Side-chain changes in a minibinder against a bacterial toxin

Our target was a bacterial toxin, possibly just one domain of it, with this sequence: MEFEFDEKKSDGNKQKHGLNFYEAQILFFDNNALQLKTLTVDEERRYLLIAMLENKHWSLIFTIRELESGEGFTNKIRIISARRSRQKERDLYEKNKTDSTRIG

The site combined strands bearing leucine, isoleucine and valine with several lysines and arginines, spread over those strands and the nearby helices and loops.

We started from a minibinder of 92 residues: MKEKMEKKKKEIEKKVKEVEKEYGITIDLDFFDDDSPNYFGFSAEILQNGNSAYVYYDAVKDKLEAFIGIQIGQEPQVFSTVDDLLDALLNA

Backbone model:
């Protein structure tokens, strides 16, 4: 899994929200993370990730970019923003986690 | 195009404050820049009831596209004005 982002935006996000985009990468490894399709910007889909890190819920906006490599194409995750989850986002995360565990 | 986007952000801030005063509510407003140079995004939440939106402003088309609320499988809505967006947020 490969990541990219704007370093100045990462620094600004740390100042504003307390999480930089290096730290935010860990959110993608939460097995209970909820990923939602959101808006399309310039024909590139934006996604919302709702995930936990150290008992805190974070909501992260990202897109997926296909990059050409010597062996073909790979996907990189482009991190756009991250902030503490809002109440209904936390509620949705916890509901989905409980439903998935109950249903299996 | 940068000046148009900054003017729109100021309009959004102003109208959010007007809605807050009119309805006696608090709206947590958070702008974020997108990599696309003709767009910016924001999220908003009415703290009193949790009504929320994720919104992108397209400066080329002068349109707001938003997810009002949050649930799996939700479809986006398109708004031509900030007033219509805020009405949708209030009624979510």

Every structure here was computed, and whatever we call an effect on binding was a prediction, never a measurement. Each design put one mutation into the best binder so far, which we call the baseline.

We began with p.Asn49Asp, and the complex it formed was predicted to be about as tight as the baseline's. This binder loop residue only grazed the target's Lys88, whether as asparagine or aspartate. The new negative charge formed no salt bridge, and we kept the asparagine.

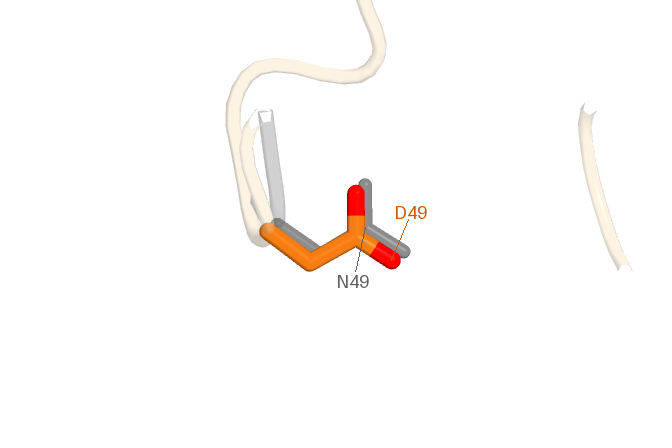
The p.Asn49Asp site, with the old side chain gray and the new one orange; target residues, blue in these close-ups, are too distant to appear here. In every panel, a dashed line is a polar contact in that particular model; the text follows the consensus of the predictions, so the two can differ.

Relative to the baseline, p.Phe32Ser was predicted to bind far worse. The phenylalanine, on the binder's first strand, had rested against the target's Ile61, Ile80 and Ser81. With serine, the binder could not be placed reliably. A small polar group presumably could not cover those isoleucines as the ring had.

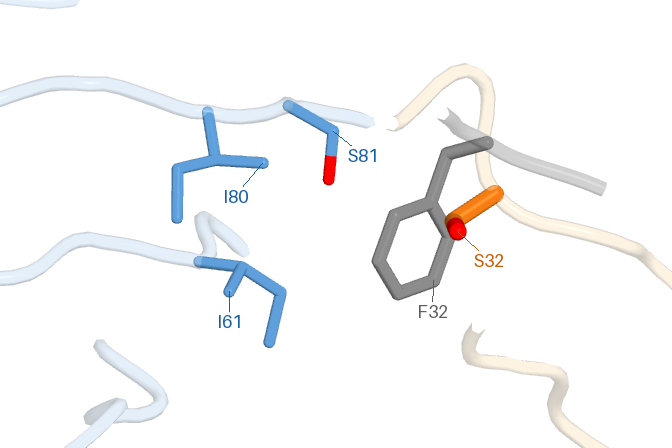
Mutation p.Phe32Ser beside target Ile61, Ile80 and Ser81.

The p.Asp35Tyr variant's computed binding outperformed the baseline's. In this binder loop, aspartate had formed salt bridges with the target's Lys9, Arg65 and Arg78. Tyrosine instead lay against target Phe5, Asp6, Lys9, Arg78 and Ile80, and hydrogen-bonded to the backbone of Asp6 and Ile79. Even among basic residues, a neutral side chain could apparently offer more than an acid. This design became the baseline.

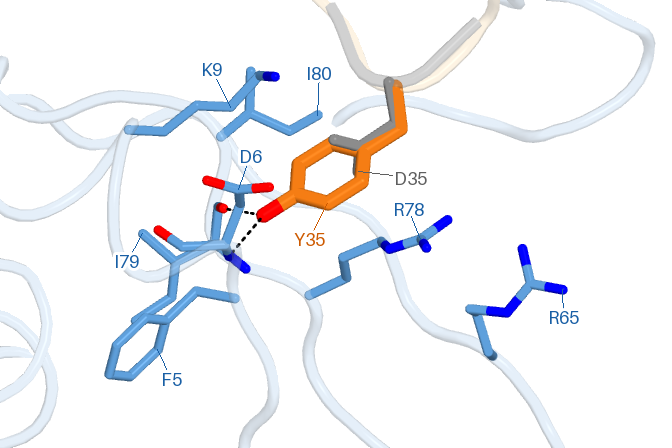
Mutation p.Asp35Tyr among target Phe5, Asp6, Lys9, Arg65, Arg78, Ile79 and Ile80.

The p.Gly41Ala variant showed reduced binding in the prediction. Neither residue at this position on the binder's second strand kept a lasting contact with the target, but binder Ile70 lost its packing against target Leu36 and Lys88. The added methyl group may have acted indirectly, by altering the binder's shape or seating. Glycine stayed.

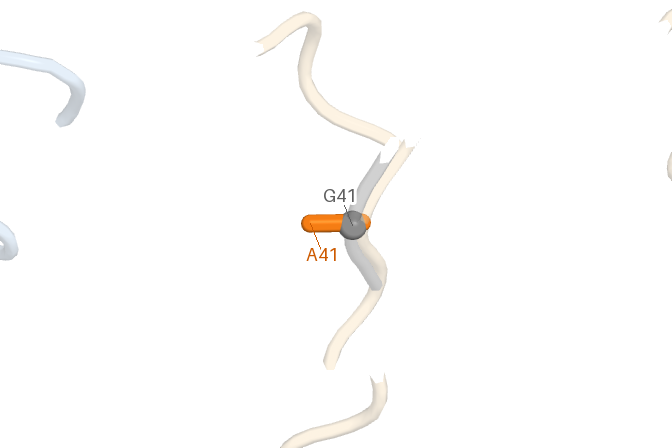
Mutation p.Gly41Ala, with no target residue near enough to draw.

When we introduced p.Tyr35Asn, modelled binding held about steady. Asparagine gave up the ring's packing but hydrogen-bonded to target Asp6. Nearby, binder Asp33, Asp34 and Tyr39 gained contacts with target Lys9, Ile80 and Arg46, respectively, while binder Phe32 left target Ile80 and binder Ser36 lost its bond to target Asp42. Tyrosine's advantage over aspartate may therefore have owed more to neutrality and hydrogen bonding than to bulk. We carried tyrosine forward.

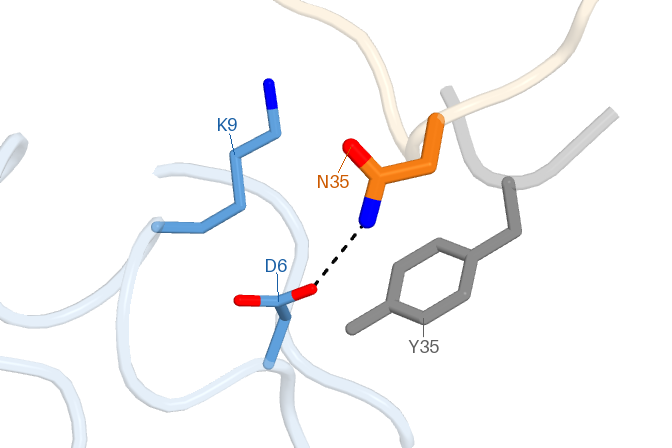
Mutation p.Tyr35Asn near target Asp6 and Lys9, with the old binder laid onto the new pose.

The complex bearing p.Phe32Gln was predicted to be looser than the baseline's. Glutamine merely brushed the target's Ile61 and Ser81, where phenylalanine had packed against both and against Ile80. Although longer than serine, it too seemed a poor match for this largely nonpolar patch, and we set it aside.

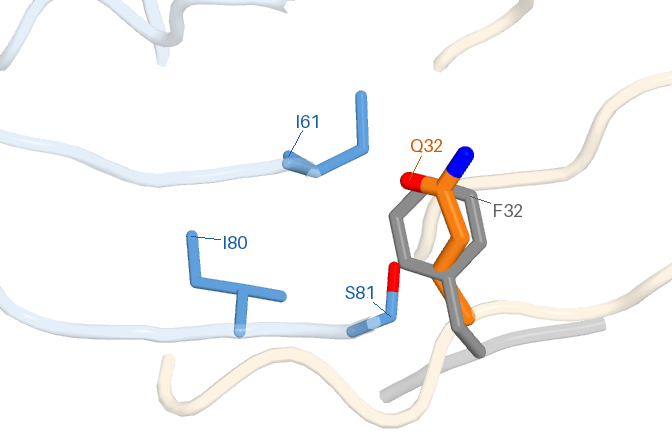
Mutation p.Phe32Gln beside target Ile61, Ile80 and Ser81.

Compared with the baseline, p.Tyr56Met was expected to bind worse. On the binder's third strand, both side chains touched target Leu39 and Val41, and binder Ile72 even gained a contact with target Leu92. The contacts did not explain the loss, though a rigid ring may fit here better than a flexible chain. The baseline stood.

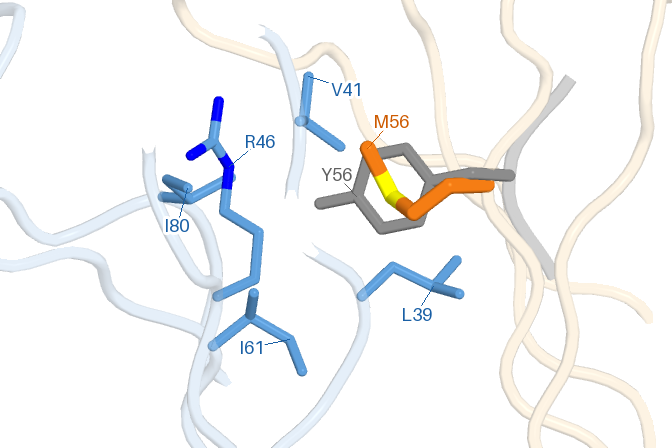
Mutation p.Tyr56Met with target Leu39, Val41, Arg46, Ile61 and Ile80.

In predicted binding, the p.Tyr54Leu variant surpassed the baseline. This tyrosine, also on the third strand, had packed against the target's Leu48, Ile61 and Glu89 and hydrogen-bonded to that glutamate. Leucine kept only Ile61. Binder Asp28 and Asp30 lost their salt bridges to target Arg83, but binder Asp28, Ser43 and Ile70 now settled against target Arg86, Arg83 and Leu48, respectively. Perhaps the smaller side chain let its neighbours fit better. We adopted leucine.

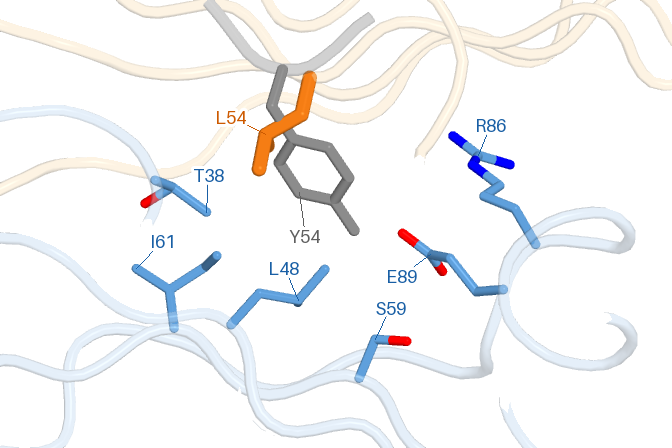
Mutation p.Tyr54Leu with target Thr38, Leu48, Ser59, Ile61, Arg86 and Glu89.

The p.Asp30Leu variant showed weaker computed binding. From the binder's first strand, aspartate had made a salt bridge with target Lys16 and a hydrogen bond with target His17. Leucine could make neither and simply leaned on the histidine. That was apparently a poor trade, so aspartate remained.

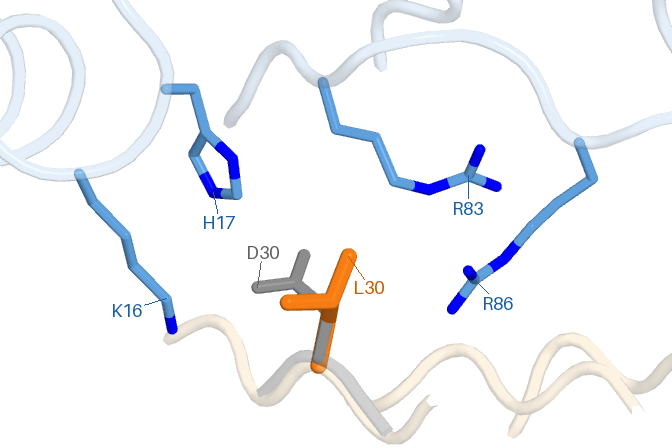
Mutation p.Asp30Leu near target Lys16, His17, Arg83 and Arg86.

When we made p.Glu45Asp, the prediction was much looser binding. Glutamate, on the binder's second strand, had lain along target Arg86 and hydrogen-bonded to the backbone of target Gln87. Aspartate kept the packing but lost the bond. Binder Ser43 also lost its packing on target Arg83 and a backbone hydrogen bond with Arg86, and binder Tyr35 lost its bond to target Ile79. With the charge unchanged, the shorter reach was the likely cause. We retained glutamate.

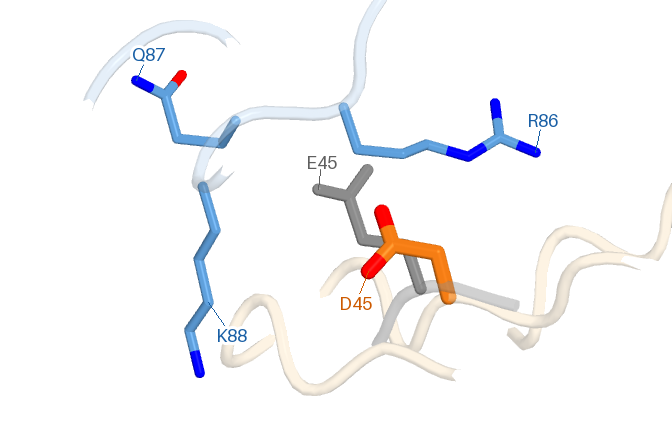
Mutation p.Glu45Asp beside target Arg86, Gln87 and Lys88.

With p.Gln71Trp, the modelled complex was about as tight as the baseline's. Glutamine in this binder loop had scarcely reached target Leu92, whereas tryptophan packed against target Leu36 and Leu48. However, binder Ile70 lost those same partners, and binder Glu65 came away from target Leu39. The large ring seemed mainly to take over a neighbour's job, and we left it out.

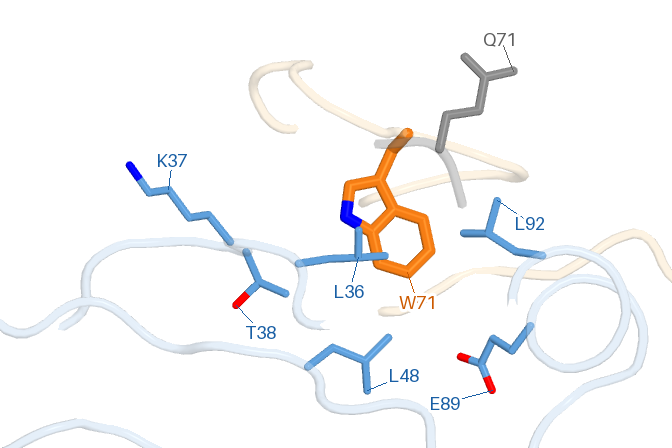
Mutation p.Gln71Trp among target Leu36, Lys37, Thr38, Leu48, Glu89 and Leu92.

Relative to the baseline, p.Tyr56Trp was predicted to bind better. By now the tyrosine rested on target Leu39 and Arg46, and tryptophan kept both while adding Thr38 and Ile61. Elsewhere, binder Asp33 gained packing on target Lys9, while binder Tyr35 ceased packing on target Asp6 and Lys9, and binder Ile70 left target Leu36. Together with the methionine result, this suggested a preference for a broad aromatic face. Tryptophan joined the baseline.

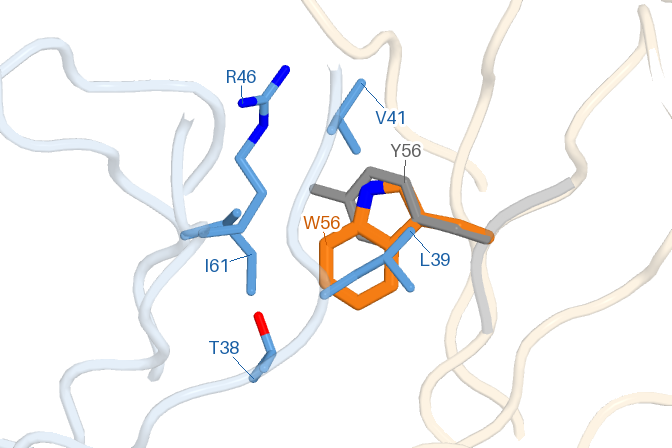
Mutation p.Tyr56Trp with target Thr38, Leu39, Val41, Arg46 and Ile61.

The p.Asp33Gln variant's computed binding paralleled the baseline's. This binder loop residue lost its salt bridge to target Lys9 but still lay against that lysine. The charge pair apparently added little, as can happen when water competes for both partners. We stayed with aspartate.

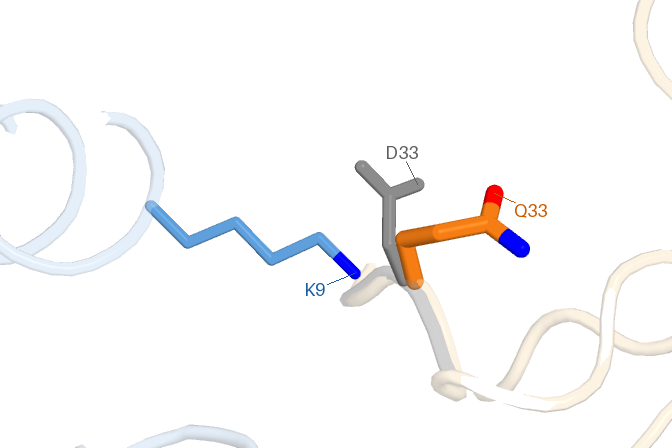
Mutation p.Asp33Gln beside target Lys9.

The p.Tyr39Met variant showed essentially unchanged binding in the model. On the binder's second strand, methionine touched target Val41 as tyrosine had, although binder Ser36 lost its hydrogen bond to target Asp42. Nonpolar contact seemed sufficient here, with or without a ring, and the baseline kept its tyrosine.

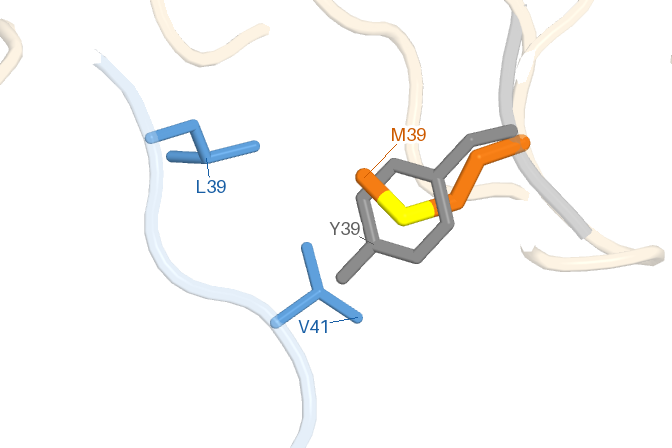
Mutation p.Tyr39Met near target Leu39 and Val41.

When we put p.Phe32Gln into this later baseline, we saw far looser predicted binding. Phenylalanine had still been covering the target's Ile61, Ile80 and Ser81, and with glutamine no trustworthy arrangement of the complex emerged. The mutations adopted in between had apparently not made the ring dispensable, so it stayed.

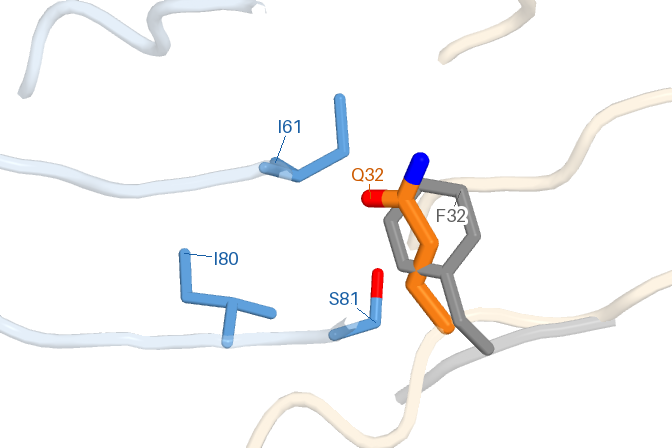
Mutation p.Phe32Gln in the later baseline, with target Ile61, Ile80 and Ser81.

The complex bearing p.Gly69Asn was predicted to be tighter than the baseline's. Glycine in this binder loop had hardly met target Lys88, while asparagine supplied a side chain to pack against it. Binder Ser52, Ile70 and Ile72 also gained contacts with target Arg86, Leu36 and Leu34, respectively, though Ile70 left target Glu89. The benefit may have come from both the direct contact and a reseated loop. We kept asparagine.

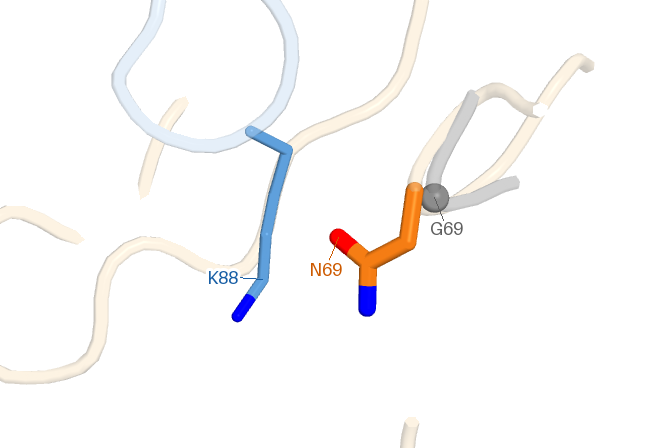
Mutation p.Gly69Asn beside target Lys88.

The best design overall thus combined p.Asp35Tyr, p.Tyr54Leu, p.Tyr56Trp and p.Gly69Asn. It was predicted to bind far better than the start, with a confidently modelled interface.

Its sequence was: MKEKMEKKKKEIEKKVKEVEKEYGITIDLDFFDDYSPNYFGFSAEILQNGNSALVWYDAVKDKLEAFINIQIGQEPQVFSTVDDLLDALLNA

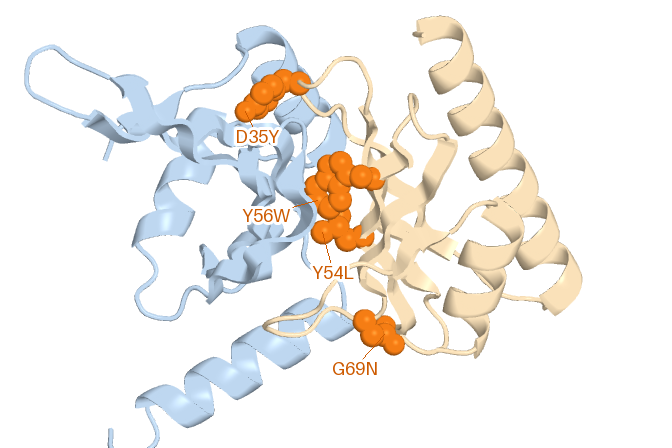
The whole final complex, with the target pale blue, the binder pale orange and the side chains that differ from the start as orange spheres.

So what did this target want from a binder? The predictions favored nonpolar cover for its strands: binder Phe32 over target Ile61 and Ile80, a broad ring such as binder Trp56 across target Leu39 and Ile61, and the more compact leucine at binder position 54. Around these they favored well-placed acids, with binder Asp30 meeting target Lys16 and His17, and binder Glu45 long enough to reach the backbone of target Gln87. In the binder's loops they preferred a neutral hydrogen-bonding residue at position 35, either tyrosine or asparagine, and asparagine at position 69 against target Lys88.

The substitutions tried at binder positions 33, 39, 49 and 71 made little predicted difference. What the predictions advised against in the binder was a polar residue at 32, a shorter acid at 45, leucine in place of the acid at 30, methionine in place of the ring at 56, and even one added methyl group on Gly41.